What a copper-protein surface asks of a small binder

Target, a plastocyanin/azurin family copper-binding protein from Rhodobacterales: MEPEYLMVQPGDTVKFIAADPGHNAATIAGMIPGDGRKFVGKINEEIEVILTDAGIWGIKCSPHYTMGMVMLIQVGDTPANEADLPDNLPDAARQRMLDILERRDAES
Binder, a 73-residue minibinder, as it starts: SAFYDYDGEEYDEKEAEEFLKAFFAPQGYVADSLEEMKKYFKKLNLSEDDKKVIKKGLKALEEFRKERKKKAQ

Folding the sequences together gives this model.
Amino acid sequence: MEPEYLMVQPGDTVKFIAADPGHNAATIAGMIPGDGRKFVGKINEEIEVILTDAGIWGIKCSPHYTMGMVMLIQVGDTPANEADLPDNLPDAARQRMLDILERRDAES
Amino acid sequence: SAFYDYDGEEYDEKEAEEFLKAFFAPQGYVADSLEEMKKYFKKLNLSEDDKKVIKKGLKALEEFRKERKKKAQ
């Protein structure tokens, strides 16, 4: 998923473009900050969501979740860290998120 | 008669079919039928998490189709 790490502010709209067939965008259970509302886009659907709650949002492609098709959205000024990753992530998704954080840190 | 994904989201028949087709596509399989999906499921060396979800999805899709046939009669 691109970008793999997106920084926005509370109240910003994020658009998930259906560039290739067979994908969606959905919140990962346990990676929705505060009282944020989950969303589950339909496969092949372009969706727009408003992310009102500050924190770290984990996003997956639902049928490809265990293959590591995930991304992170930082809403607000607090960067994601390893402690934000819940214990029940599939191995490939966890490793992908750790790789995302490592690449982010290398660029800073 | 419902399909639930890795996070417990409920899928209807159309959504379950799209999910399963999308799951098999990166494996190199174009699944146009339930029989093909079952065949691919048996061939793939899936993780335990995938086995649980996909097996239930195939069973749910089969049950959805049985219900439609009964209603069409």

Proteins of this family typically carry electrons, using a bound copper ion. What does the binder meet on this one? Mostly loops. Gly22, Thr27 to Ala29, Lys38 to Asn44, Ser62 to His64 and Asn88 to Pro90 surround a short helical stretch, Tyr65 to Met67. Lys38, Lys42 and Lys60 bring positive charge; Pro63, Tyr65, Met67 and Ile43 offer greasy or aromatic surface.

The binder answers with an early loop and strand (Tyr6, Asp7, Glu9), a first helix (Glu18, Phe19, Ala22, Phe23, Pro26) and one residue of its third helix, Asp50. Asp7 pairs with target Lys60, and Glu9 with target Lys38. The structures are computer models, and the effect of each replacement is judged from scores calculated on the modelled interface, not from experiment. Each round changes the best design so far, which we call the template.

What happens if Ala22, on the binder's first helix, becomes serine, A22S? The A22S variant is a much poorer predicted binder, so the template stays as it is. Ala22 rests against target Gly22 and Pro63, and its backbone hydrogen-bonds to His64. With Ser22 the model finds no placement it trusts, so there are no new contacts to read. Serine adds only one small polar group, and the old contacts alone do not explain so large a drop.

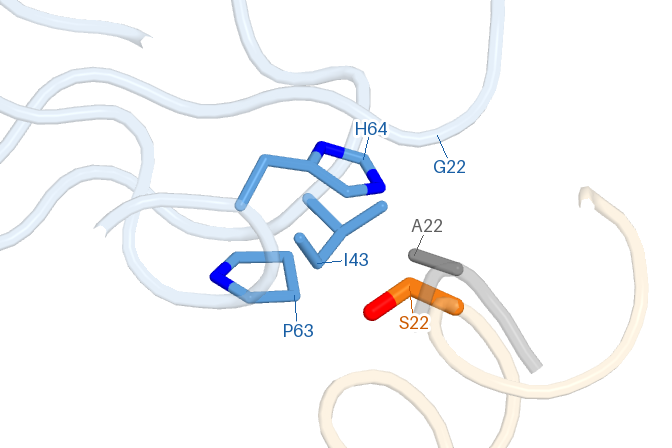
A22S, with the old side chain in gray, the new one in orange and target residues Gly22, Ile43, Pro63 and His64 in blue. The close-ups each come from a single predicted structure, whose polar contacts are dashed; the text follows the consensus of the predictions, so the two can differ.

Now two replacements at once: what does E18L/Y40A do, with Glu18 on the first helix and Tyr40 on the second? This pair is a better predicted binder, and it becomes the template. Glu18 already lies against target Ile43, and Leu18 does the same; a greasy side chain plausibly suits isoleucine better than a charged one. Position 40 has no steady target contact before or after. Binder Glu15 also gains contact with Lys42 and a side-chain hydrogen bond to the backbone of Ile43. The two replacements arrive together, so neither can claim the gain alone.

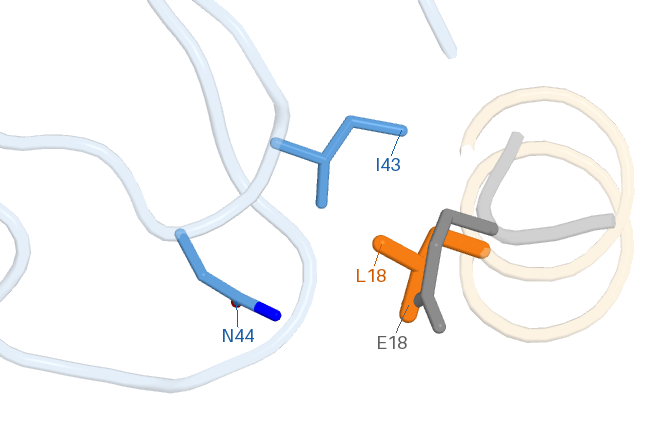
E18L, beside target residues Ile43 and Asn44.

Can the charge at Glu15, one turn earlier on that helix, be reversed with E15R? By the model, E15R is less likely to bind, and the template is kept. Glu15 lies on target Lys42 and hydrogen-bonds to the backbone of Ile43. Arg15 only grazes the stretch from Val40 to Ile43. A likely reason is charge: glutamate attracts Lys42, while arginine repels it.

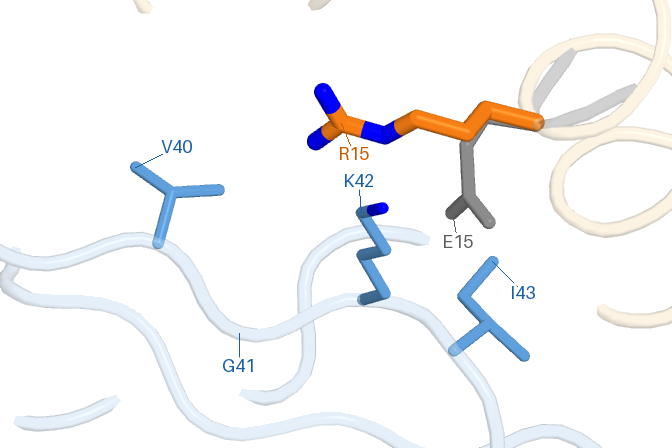
E15R, beside target residues Val40, Gly41, Lys42 and Ile43.

What if Asp50, on the third helix, gives up its charge and becomes serine, D50S? The change makes a better predicted binder, and Ser50 enters the template. Asp50 hydrogen-bonds to target Thr66 and packs against it; Ser50 keeps the hydrogen bond without the packing. Elsewhere Tyr6 gains a hydrogen bond to the backbone of Asn88 and contact with Pro90, and Asp49 now touches Thr66, while Pro26 lets go of His64 and Met67. Perhaps a small neutral polar group is all that Thr66 needs here.

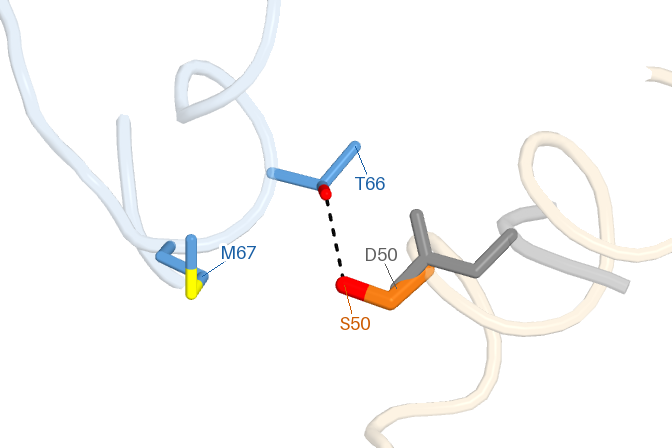
D50S, beside target residues Thr66 and Met67.

How does the template take E9L/F23Y, one replacement on the second strand and one on the first helix? Badly: the double variant is a much poorer predicted binder and is dropped. Glu9 forms a salt bridge with target Lys38 and touches Val40; Leu9 keeps only Val40. Tyr23 still packs against Met67, as Phe23 does. New contacts appear too, from Asp5 to Lys60 and from Tyr11 to Ser62, yet they do not rescue the design. The lost charge pair is a plausible cost, but the round cannot separate the two replacements.

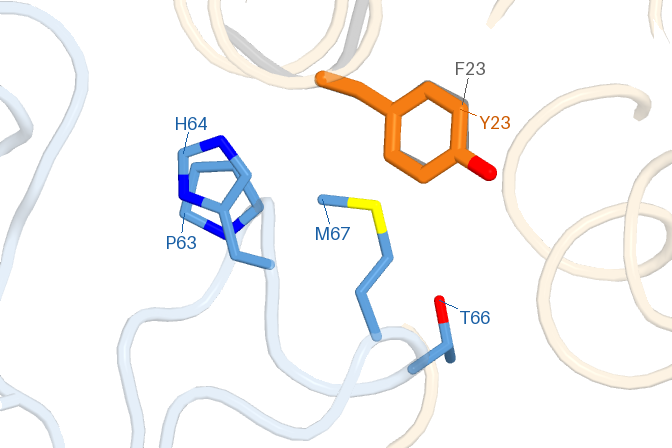
F23Y, beside target residues Pro63, His64, Thr66 and Met67.

What do we lose or gain with D5E/Y6A, at the first strand and the loop after it? The pair is less likely to bind, by the model, and the template stands. Tyr6 lies among target Tyr65, Thr66, Leu89 and Pro90 and hydrogen-bonds to the backbone of Asn88; Ala6 has no steady contact at all. Asp5 only brushes Lys60 and Ser62, and Glu5 reaches nothing steadily. Meanwhile Glu9 swaps its salt bridge from Lys38 to Lys60. The loss of a large aromatic side chain is the likelier cause, though the two replacements were not tested apart.

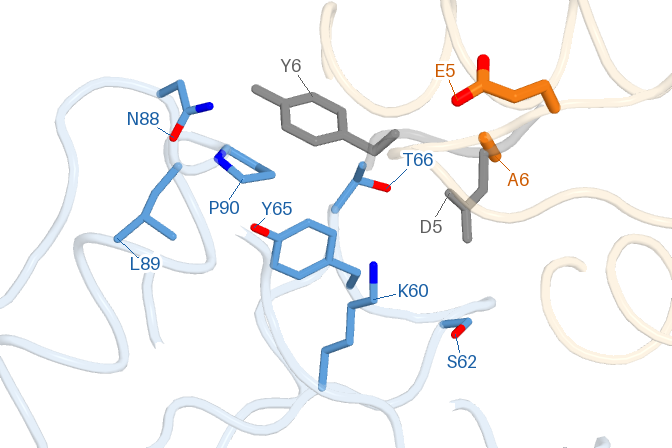
Y6A and D5E, beside target residues Lys60, Ser62, Tyr65, Thr66, Asn88, Leu89 and Pro90.

Could bulk serve better than charge on the second strand? Take E9W/F19Y, which also alters the first helix. It is a poorer predicted binder, and the template does not change. The contacts look generous: Trp9 spreads over Ala29, Lys38 and Val40 and hydrogen-bonds to the backbone of Thr27, and Tyr19 keeps Phe19's contacts with Ser62 and Pro63 while adding a hydrogen bond to the backbone of Ser62. What is missing is Glu9's salt bridge with Lys38, which may matter more than the added surface. So far, the two replacements cannot be told apart.

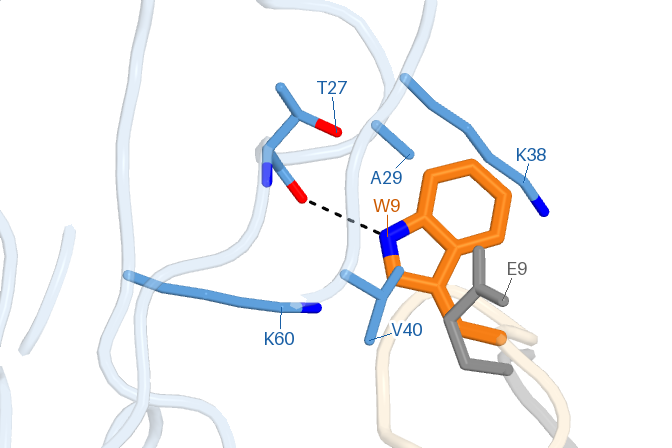
E9W, beside target residues Thr27, Ala29, Lys38, Val40 and Lys60.

Does position 19 need a ring, or will any greasy side chain do? F19L puts the question directly. This variant is a much poorer predicted binder, and Phe19 stays. Leu19 still touches the same two target residues, Ser62 and Pro63, and Asp5 and Tyr11 even gain contacts with Lys60 and Ser62. The contact list therefore does not account for the drop. One possible reading is that an aromatic ring covers Pro63 better than leucine can.

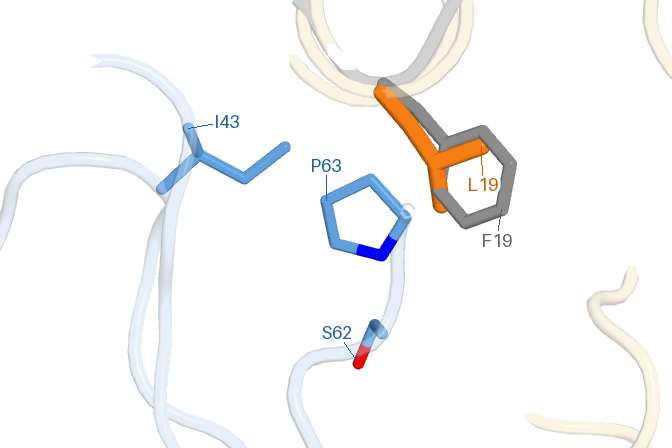
F19L, beside target residues Ile43, Ser62 and Pro63.

And if the ring stays but gains a hydroxyl, as in F19Y alone? Now the design is more likely to bind, by the model, and Tyr19 joins the template. It rests on Ser62 and Pro63 as Phe19 does, and its side chain adds a hydrogen bond to the backbone of Ser62, a plausible source of the gain. Glu15 loses its packing on Lys42 along the way. The result also sheds light on E9W/F19Y: the same tyrosine helps without Trp9, so Trp9 is the likely burden there.

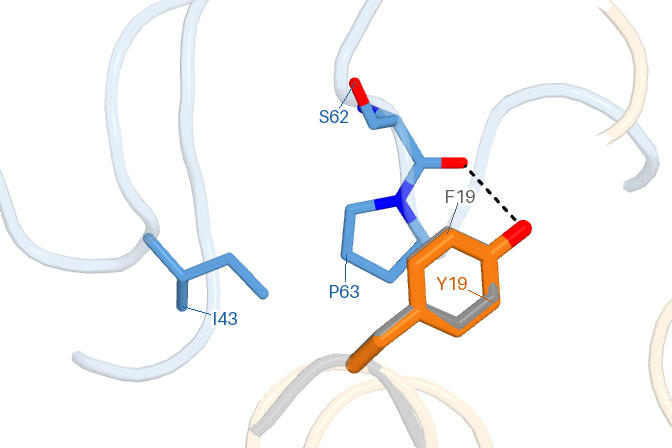
F19Y, beside target residues Ile43, Ser62 and Pro63.

Would A22S, tried once on the starting design, fare the same on this newer template? This time it makes no real difference to predicted binding, and the template keeps Ala22. Ser22 holds every contact that Ala22 has: Gly22, Pro63 and the backbone hydrogen bond to His64. So the target seems to tolerate serine here, and the earlier collapse belongs to that starting context in some way the contacts do not reveal.

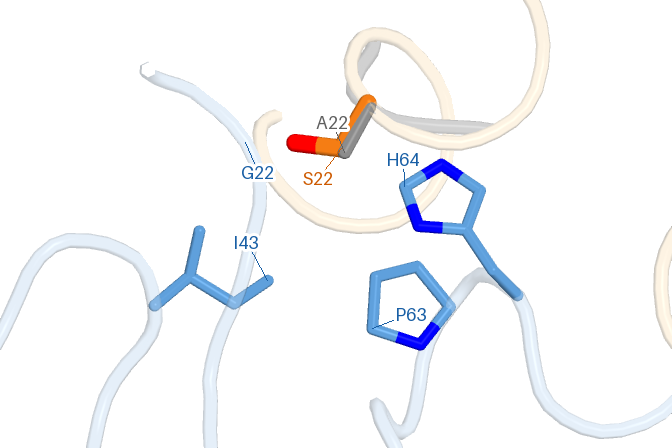
A22S on the newer template, beside target residues Gly22, Ile43, Pro63 and His64.

What should we expect from E63A, far along the third helix? The variant is level with the template as a predicted binder, and it is not carried forward. Neither Glu63 nor Ala63 has a steady contact with the target. A residue outside the interface has little direct way to affect it, so this result is unsurprising.

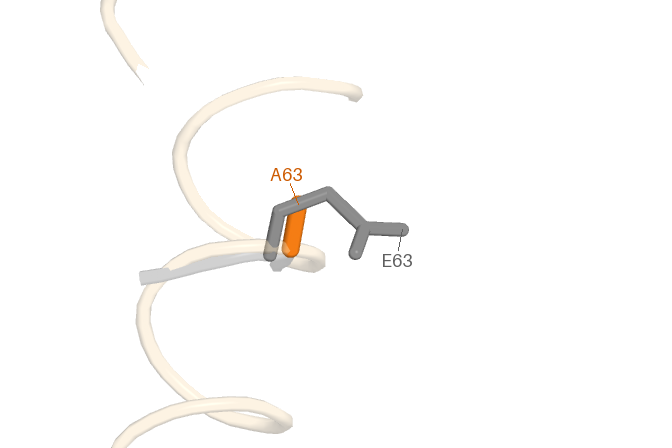
E63A, with no target residue close enough to be drawn.

Back at position 15, is the negative charge needed, or only the shape? E15Q removes the charge and keeps much the same size. Predicted binding is about even, and Glu15 remains in the template. In this template Glu15 merely skims target Lys42 and Ile43, whereas Gln15 settles on Lys42 and hydrogen-bonds to the backbone of Ile43. Better contacts bring no better standing, a reminder that a contact list is not a verdict. A neutral polar side chain appears acceptable.

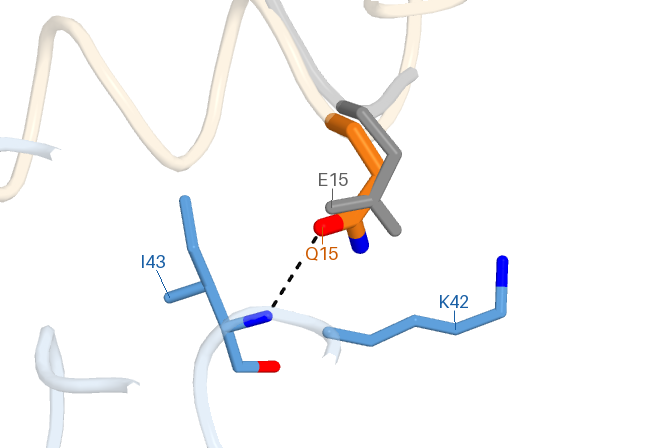
E15Q, beside target residues Lys42 and Ile43.

Then does E15R, a poorer choice on an earlier template, still cost anything? Here it leaves predicted binding practically unchanged, and the template stays put. Arg15 only grazes Val40, and Glu9 loses its packing on Val40. One inference fits both tests of arginine: the swap costs more when Glu15 is firmly engaged with Lys42 and Ile43, and in the present template it is not.

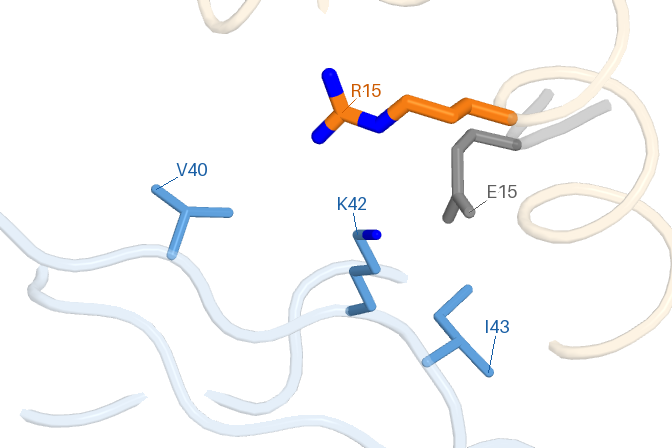
E15R on the newer template, beside target residues Val40, Lys42 and Ile43.

What if the second strand changes twice, with E9I/Y11K? The pair is a much poorer predicted binder, and the template is retained. The whole binder shifts on the target. Ile9 has no steady contact where Glu9 held Lys38 and Val40, and Lys11 ends up near target Lys42, like charge facing like. Tyr6 loses Tyr65, Thr66 and the backbone of Asn88, while Asp5 and Asp7 pick up contacts with Lys60 and Val40. Losing a negative charge and adding a positive one is a poor match for a lysine-rich patch, but the blame cannot be divided.

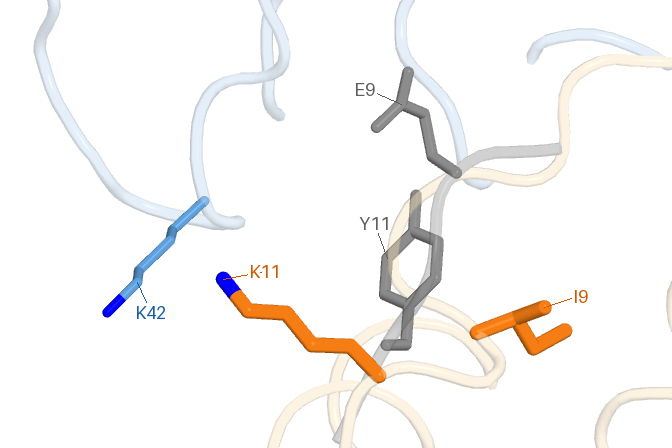
E9I/Y11K, with the old binder laid onto the new pose, beside target residue Lys42.

Is Ser50 still worth having, now that its surroundings have changed? S50D restores the original aspartate. It is a much poorer predicted binder, so Ser50 stays. Asp50 hydrogen-bonds to Thr66 and packs on it, and Glu15 and Pro26 gain contacts, but Tyr6 loses its hydrogen bond to the backbone of Asn88, and Asp49 loses Thr66 and Pro90. The charge at position 50 seems to come at its neighbours' expense, in line with the earlier gain from D50S.

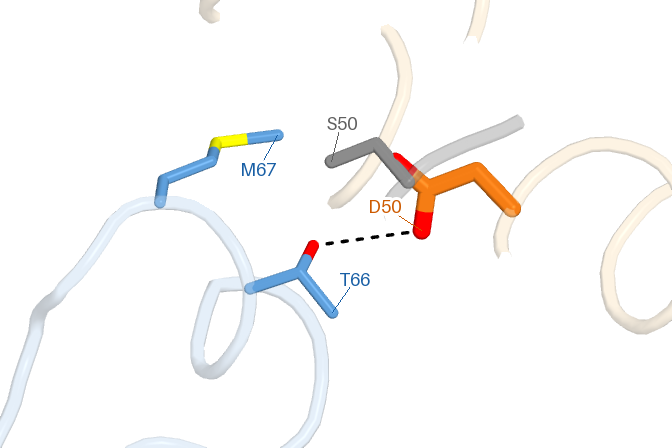
S50D, beside target residues Thr66 and Met67.

Near the end of the first helix, can Pro26 be simplified to alanine, P26A? Yes: the variant is a better predicted binder, and Ala26 enters the template. Pro26 scarcely meets target His64, while Ala26 packs against Met67, and Glu15 regains its contact with Lys42. Small, greasy alanine probably suits the methionine surface.

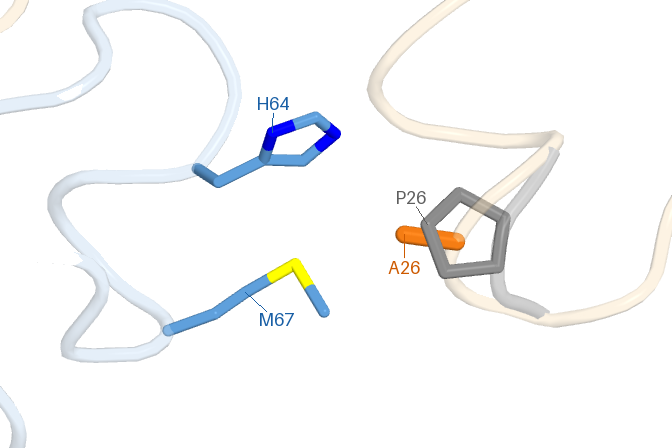
P26A, beside target residues His64 and Met67.

Finally, can position 15 turn greasy, with E15I? The result is a much poorer predicted binder, and the template keeps Glu15. Glu15 now packs on Lys42 and hydrogen-bonds to the backbone of Ile43. With Ile15 the model has no trusted placement for the binder, so no new contacts can be compared. Isoleucine cannot form that side-chain hydrogen bond or offer a charge to lysine, which may be part of the cost.

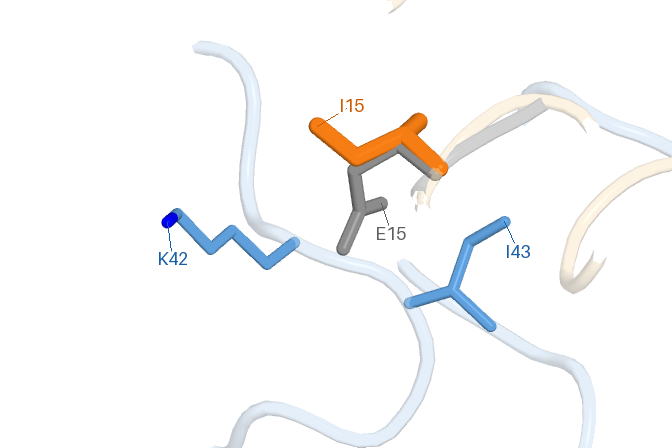
E15I, with the variant laid onto the earlier design's pose, beside target residues Lys42 and Ile43.

The best design therefore carries E18L/Y40A/D50S/F19Y/P26A, and it is a much better predicted binder than the starting one.

Final binder: SAFYDYDGEEYDEKEAELYLKAFFAAQGYVADSLEEMKKAFKKLNLSEDSKKVIKKGLKALEEFRKERKKKAQ

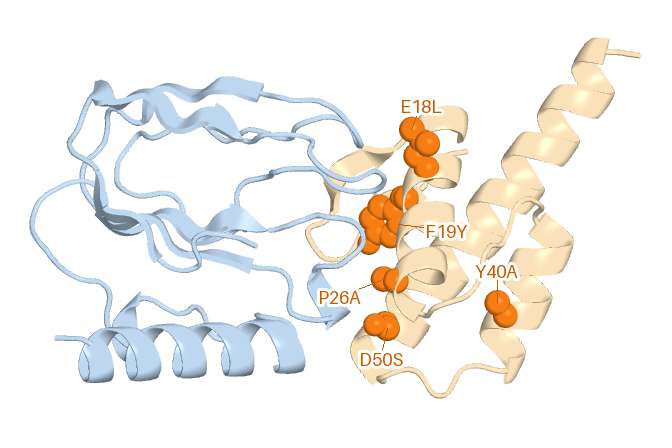
The whole final complex, with the target in pale blue, the binder in pale orange and the side chains that differ from the start as orange spheres.

So what does this target want from a binder? The predictions favor an aromatic side chain at position 19 against Ser62 and Pro63, with tyrosine ahead of phenylalanine and leucine far behind. They favor serine over aspartate at position 50, facing Thr66, and alanine over proline at 26, near Met67. Leucine at 18 suits Ile43, though its gain came together with Y40A.

Near the lysines, they favor keeping Glu9 opposite Lys38: designs with leucine, isoleucine or tryptophan there all fare worse, though each also carried a second replacement. At 15, glutamate or glutamine looks safe, arginine depends on the template, and isoleucine is best avoided. Tyr6 appears valuable among Tyr65, Thr66, Leu89 and Pro90, but its loss was tested only alongside D5E. Asp7, paired with Lys60, and Phe23, on Met67, also belong to the final interface; Asp7 was never varied, and Phe23 only in company. Small residues fit at 22, where alanine is the steadier choice. Whether any of these designs truly binds remains for experiment to show.